The target was a glutaredoxin domain-containing protein from saccharomyceta.

Target sequence: MVSQATIEKVKTMIGEKPVFVAAKSYCPHCRATRETLFEEYNLPREKALVLELDLMTDGAEIQEALAEITHQDTVPNIFIYGQHVGGNSDLQALKKDGQLKEMLDPVCQ

Starting minibinder sequence: QSFAERLEREIRRVARKNGISSRIFLIFVNMYRNGVLGEREALRRFRRFARRYLRRLRKNGGSSAAAAAAAQ

Predicted structure:
Amino acid sequence: MVSQATIEKVKTMIGEKPVFVAAKSYCPHCRATRETLFEEYNLPREKALVLELDLMTDGAEIQEALAEITHQDTVPNIFIYGQHVGGNSDLQALKKDGQLKEMLDPVCQ
Amino acid sequence: QSFAERLEREIRRVARKNGISSRIFLIFVNMYRNGVLGEREALRRFRRFARRYLRRLRKNGGSSAAAAAAAQ
Repeated sequence: MVSQATIEKVKTMIGEKPVFVAAKSYCPHCRATRETLFEEYNLPREKALVLELDLMTDGAEIQEALAEITHQDTVPNIFIYGQHVGGNSDLQALKKDGQLKEMLDPVCQ
Repeated sequence: QSFAERLEREIRRVARKNGISSRIFLIFVNMYRNGVLGEREALRRFRRFARRYLRRLRKNGGSSAAAAAAAQ
């Protein structure tokens, strides 16, 4: 079971940078998320914390903590300025009418 | 009352009026609190975002009152 210490650690990570993504290296939706953020919107890598959970020894515990926090147990699991956005489909929906641009422009080049 | 509190109150009023969660709009409060946006720019971006977001929600109006209630 996920510990309260892990939940608090994950909450800290969520708020540490403008963007937080829990991902897996082999996941196509996670790749689409990274492409949107870092290639399409030119978000600087230092403005995001991306966790590749499949490559981390505590990845399963982190994913379980995120499920507790958000009720989403899937990846990608996306936060912007500490607020839960959802998965890749939710991020893609924000692209419409410049909505994602409003959130990211101040920290992008 | 602080700017952040005033912005949060406006955000909640807009969300309540439209039967949706305030969560996505609170991003702009957090951008202000983190020093990314000044007061005027946070308000301007929130209002522009909200207008466009709500227009799209109403244009897709077939998503129904059930979808709006779920956003609560």

All structures and binding effects described here were predicted by computation, and none was measured.

## Trial 1: position 52

When R to M at binder position 52 was modeled, the complex was greatly destabilized, and the starting design remained the parent sequence. In helix 3, the arginine had hydrogen-bonded to the backbone of target D97 and formed a salt bridge with target E102. Methionine merely rested against target Q99. Having neither a charge nor a side-chain hydrogen-bond donor, it could replace neither interaction, which probably explained the loss.

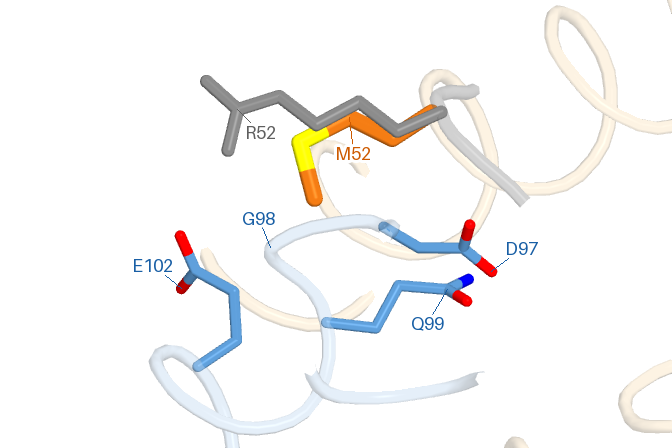
R to M at position 52, with the old side chain gray, the new one orange, and target D97, G98, Q99 and E102 blue. In every panel, a dashed line is a polar contact in that particular model; the description keeps to bonds found in a majority of the models.

## Trial 2: position 64

For S to P at position 64, predicted binding persisted essentially unchanged, and the parent sequence was kept. Neither residue made steady contact with the target from this site in helix 4. Proline often disrupts helices, but here it carried no evident cost.

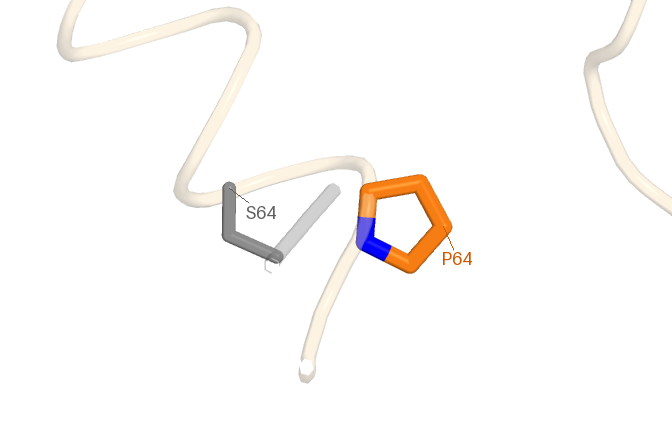
S to P at position 64, with no target residue near enough to be drawn.

## Trial 3: position 68

Scoring of A to L at position 68 placed it about level with the parent sequence in predicted binding, so it was not adopted. This helix 4 site also lay outside the interface, and the larger hydrophobic side chain found no lasting partner on the target.

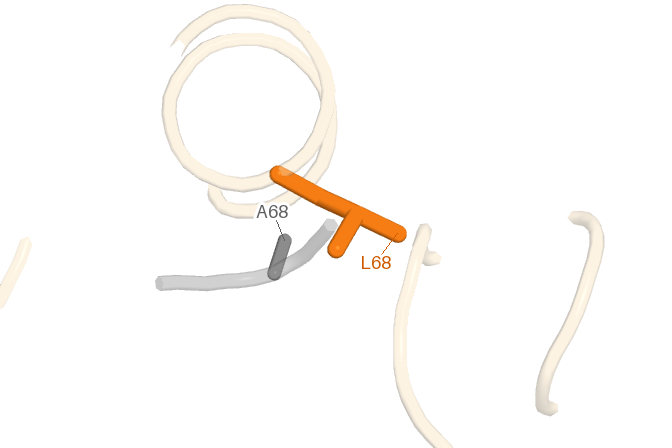
A to L at position 68, with no target residue within drawing range.

## Trial 4: position 24

Modeling I to F at position 24 suggested better binding, and the replacement entered the parent sequence. Isoleucine, in helix 2, had lain against target L94 and M103, whereas phenylalanine touched L94 and reached V85 on a target strand. A longer hydrophobic side chain, without isoleucine's branch next to the backbone, may have fitted this nonpolar patch more comfortably.

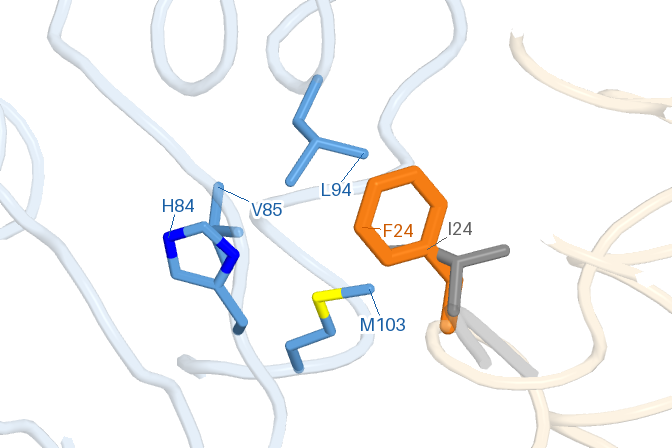
I to F at position 24, beside target H84, V85, L94 and M103.

## Trial 5: position 28

With F to Y at position 28, predicted affinity was sharply diminished, and the parent sequence stood. This helix 2 side chain exchanged its contact with target E102 for one with M103. Binder R23 gained contacts with target H84 and V85, but binder I27, V36 and L37 parted from target Y81, V107 and P106, respectively. Accommodating the added hydroxyl apparently disturbed hydrophobic packing well beyond the replaced residue.

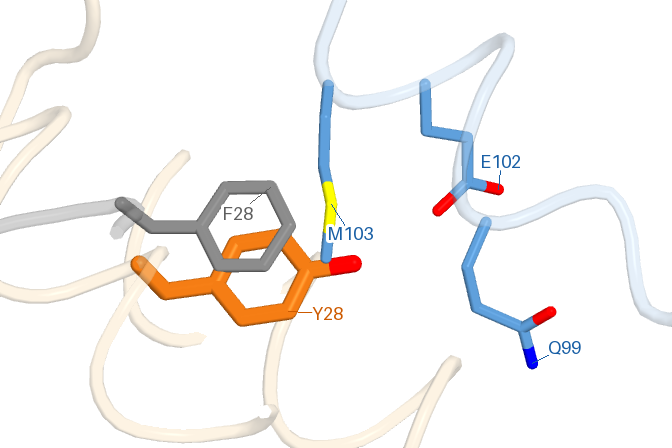
F to Y at position 28, with target Q99, E102 and M103.

## Trial 6: positions 26 and 28

The next variant combined L to N at position 26 with F to D at position 28, and was predicted to be a far looser binder than the parent sequence. It was discarded. The original helix 2 residues had contacted target Q83 and E102, respectively, but the variant could not be placed reliably on the target. Lost hydrophobic surface and repulsion between the aspartate and target E102 were plausible causes, although the two replacements could not be judged separately.

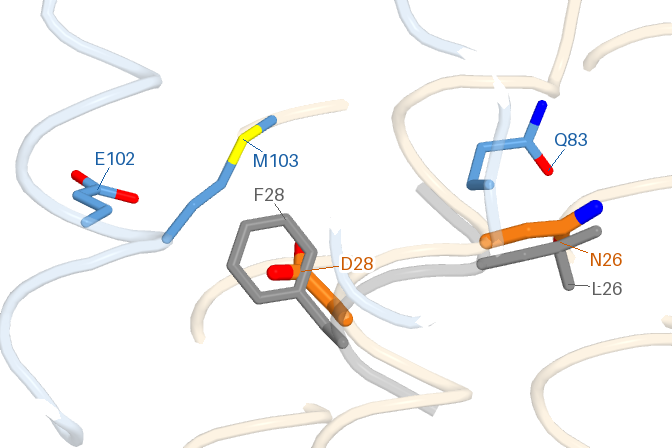
L to N at position 26 and F to D at position 28, with target Q83, E102 and M103.

## Trial 7: position 26

When L to F at position 26 was modeled, the complex was destabilized, so leucine stayed. Both side chains lay against Q83 on a target strand, and the contacts did not explain the difference. The aromatic ring added bulk without gaining a new partner.

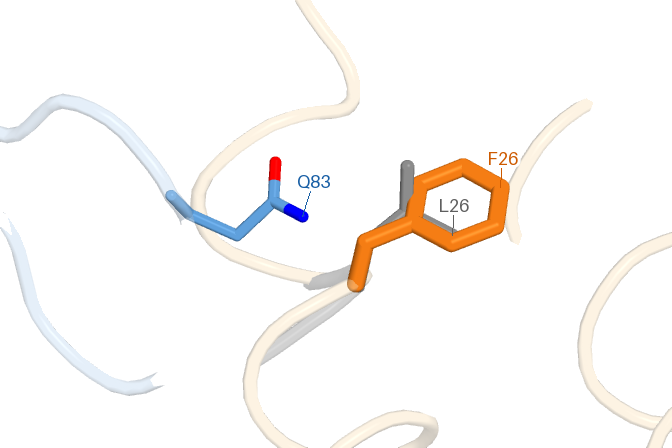
L to F at position 26, next to target Q83.

## Trial 8: position 30

For N to D at position 30, predicted binding deteriorated, and the replacement was dropped. The helix 2 asparagine had hydrogen-bonded to the backbone of target Y81. Aspartate touched Y81 but bonded to target Q83 instead, while binder L26 lost its contact with Q83 and binder R56 its salt bridge to target D97. An amide can donate a hydrogen bond and a carboxylate cannot, so this site probably needed a donor.

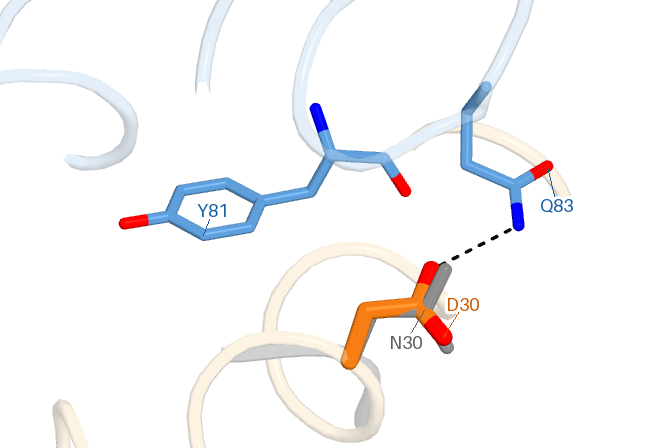
N to D at position 30, with target Y81 and Q83.

## Trial 9: positions 7 and 27

Scoring of L to F at position 7 together with I to V at position 27 placed the variant above the parent sequence in predicted binding, and both were carried forward. Position 7, in helix 1, had no steady target contact before or after. In helix 2, valine kept all of isoleucine's partners: target I80, Y81, Q83 and M103. The smaller residue may have eased crowding, or the phenylalanine may have helped the binder's fold, but neither effect was isolated.

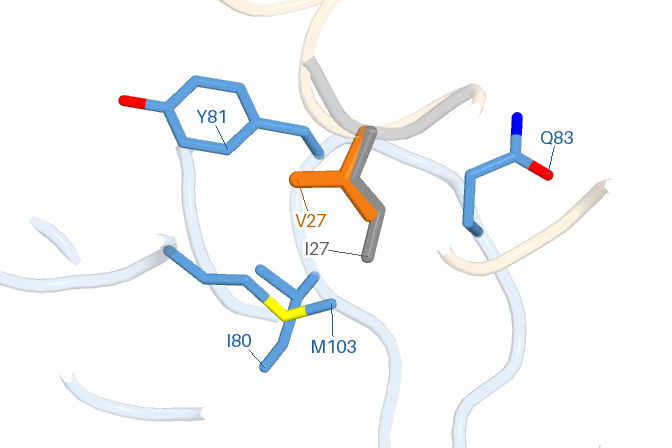
I to V at position 27, among target I80, Y81, Q83 and M103.

## Trial 10: positions 27 and 69

Modeling V to I at position 27 with A to L at position 69 suggested poorer binding, and neither was kept. Isoleucine met the same target residues as valine, while binder F49 lost contact with target L94. Position 69, in helix 4, stayed clear of the interface. Since binder F7 was still present, the result hinted that valine was the better fit at position 27, although an indirect effect of L69 could not be excluded.

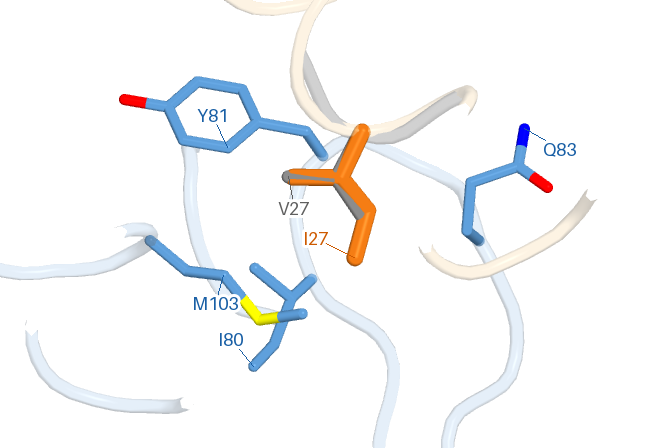
V to I at position 27, among target I80, Y81, Q83 and M103.

## Trial 11: position 28

With F to Y at position 28, now made in the updated parent sequence, predicted affinity was diminished, and phenylalanine was retained. Tyrosine again traded target E102 for M103, and this time it also hydrogen-bonded to target Q99. However, binder F24, V27 and V36 lost their respective contacts with target M103, Y81 and V107. The new hydrogen bond seemed too little to repay the disrupted packing.

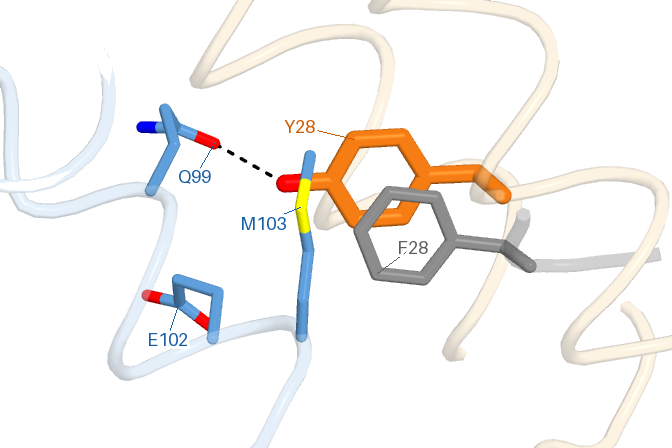
F to Y at position 28, near target Q99, E102 and M103.

## Trial 12: position 11

The replacement evaluated next was I to V at position 11, which gave a tighter predicted binder and a new parent sequence. Neither residue made steady contact with the target from helix 1. Binder R56 regained a salt bridge with target D97 that had disappeared in trial 9. Removing a methyl group may have adjusted how the binder's helices sat together, but no direct contact accounted for the gain.

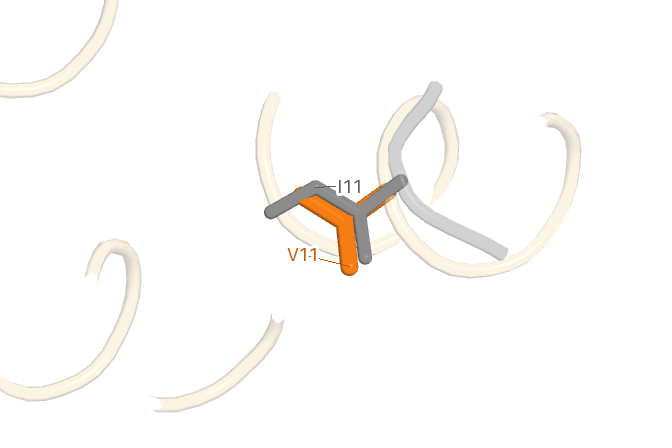
I to V at position 11, with no target residue close enough to appear.

## Trial 13: position 30

When N to G at position 30 was modeled, the complex was strongly destabilized, and asparagine was kept. Glycine only grazed target Y81, and the hydrogen bond to its backbone vanished. Binder F24 and V27 also lost touch with target M103 and Y81, respectively, although binder R23 found a salt bridge with target D90. As with aspartate, the missing backbone bond was a likely cause, perhaps compounded by glycine's tendency to loosen helices.

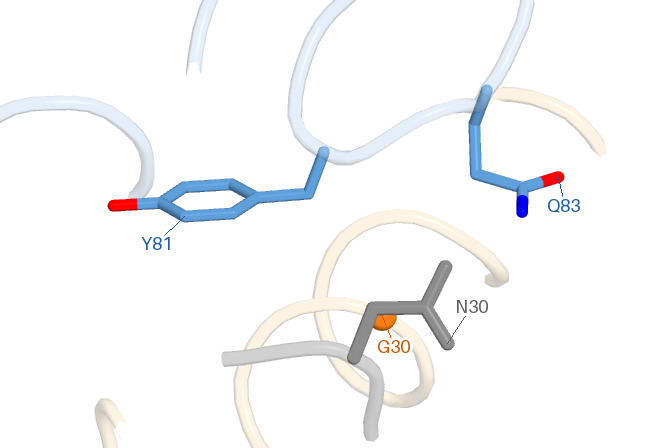
N to G at position 30, with target Y81 and Q83.

## Trial 14: position 53

For Y to F at position 53, computed binding remained about the same, and the parent sequence was left alone. Both rings leaned on target Q99 from helix 3. The hydroxyl therefore appeared to matter little here, whereas the same chemical difference had mattered considerably at position 28.

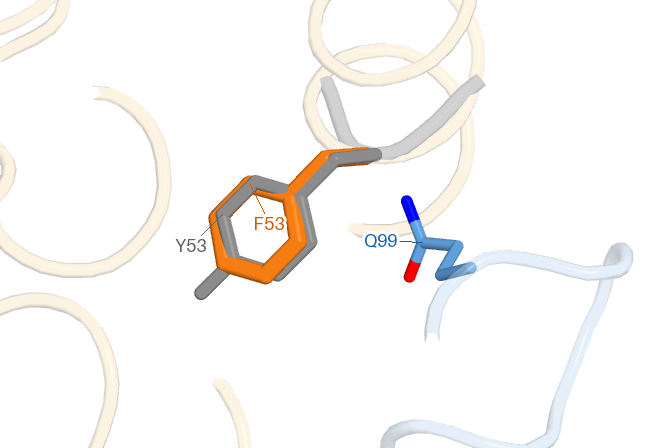
Y to F at position 53, beside target Q99.

## Trial 15: position 24

Scoring of F to L at position 24 put it roughly level with the parent sequence in predicted binding, so phenylalanine stayed. By this stage the ring contacted target V85, L94 and M103. Leucine kept L94 and M103, while binder F28 gained contact with M103 and binder F49 a backbone hydrogen bond to target Q99. Aromaticity thus seemed unnecessary, consistent with a site that suited hydrophobic residues unbranched next to the backbone.

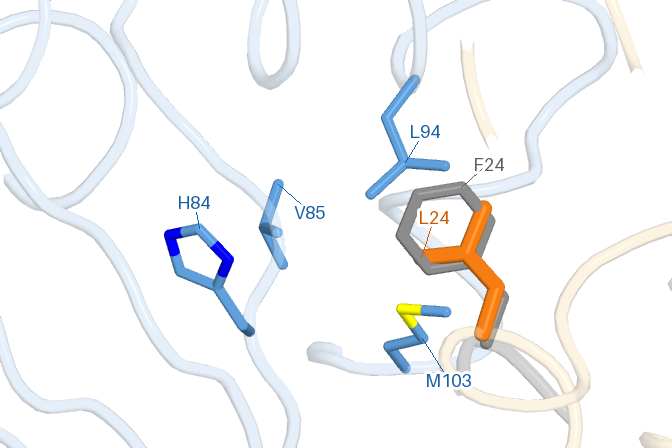
F to L at position 24, with target H84, V85, L94 and M103.

## Trial 16: positions 26 and 45

Modeling L to E at position 26 with R to L at position 45 suggested much poorer binding, and the pair was rejected. Binder L26 had contacted target Q83. Binder R45, in helix 3, had lain against target P106 and held target E102 by both a salt bridge and a hydrogen bond to its backbone. No dependable bound arrangement emerged for the variant. Both replacements made the binder less positive, plausibly a disadvantage near acidic target residues, but their individual shares were unknown.

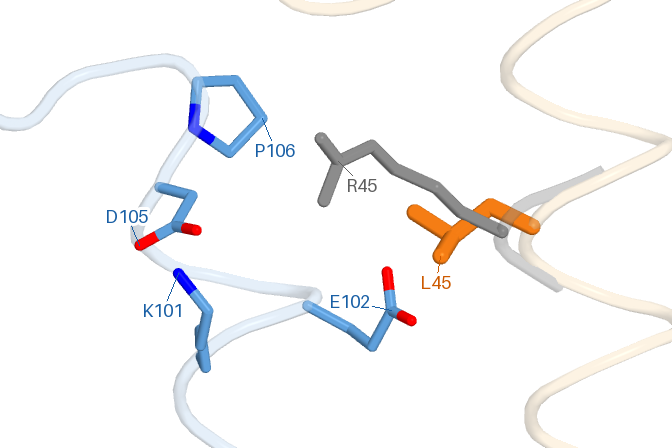
R to L at position 45, with the variant laid onto the earlier design's pose beside target K101, E102, D105 and P106.

## Trial 17: position 23

With R to Y at position 23, predicted affinity fell far below that of the parent sequence, which was retained. The helix 2 arginine had hydrogen-bonded to the backbone of target H84. Tyrosine rested against H84 without that bond, and binder M31 lost contact with target M103. The rigid ring probably could not present a donor where the long, flexible arginine had.

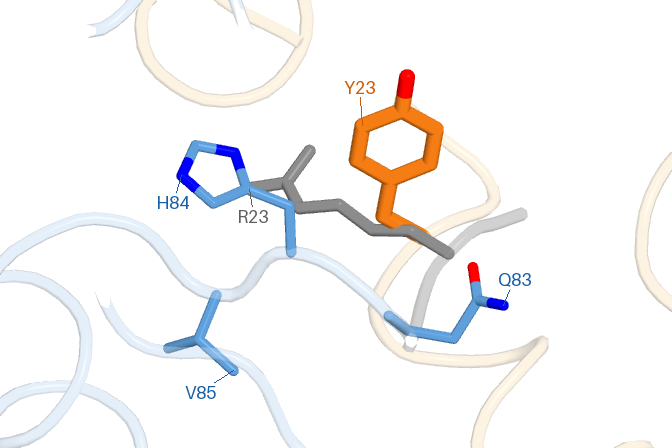
R to Y at position 23, with target Q83, H84 and V85.

## The resulting design

The best design was the parent sequence established in trial 12, predicted to bind far better than the start through a confidently modeled interface. It carried L to F at position 7, I to V at position 11, I to F at position 24 and I to V at position 27.

Final sequence: QSFAERFEREVRRVARKNGISSRFFLVFVNMYRNGVLGEREALRRFRRFARRYLRRLRKNGGSSAAAAAAAQ

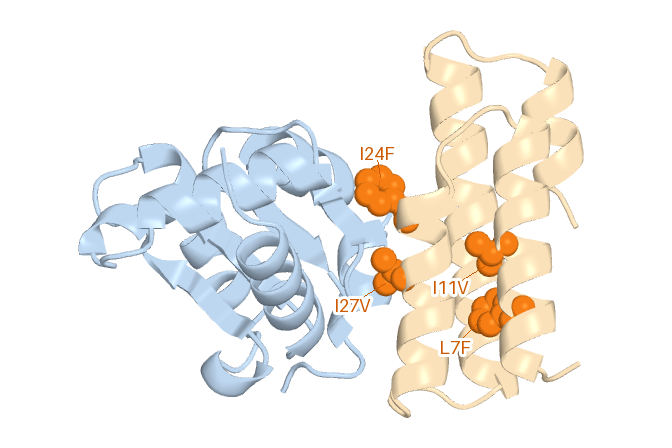
The final complex, with the target pale blue, the binder pale orange and the side chains that differ from the start shown as orange spheres.

The predictions favored a hydrophobic center in which binder F24, V27, M31 and F49 covered target Y81, V85, L94 and M103. Fit appeared to count for more than size. Position 24 accepted phenylalanine or leucine, position 26 preferred leucine to phenylalanine, position 28 preferred phenylalanine to tyrosine, and position 27 probably preferred valine to isoleucine. Outside the interface, valine helped at position 11, while single replacements in helix 4 made little difference.

Around that center, the predictions favored donors able to reach the target's backbone: binder R23 to H84, N30 to Y81 and R52 to D97. Binder R45, R48 and R56 supplied positive charge opposite target E102 and D97, although none of these arginines was tested alone. The changes to avoid were removing those donors, introducing acidic residues along the binding face of helix 2, and adding bulk or a hydroxyl where positions 26 and 28 already fitted.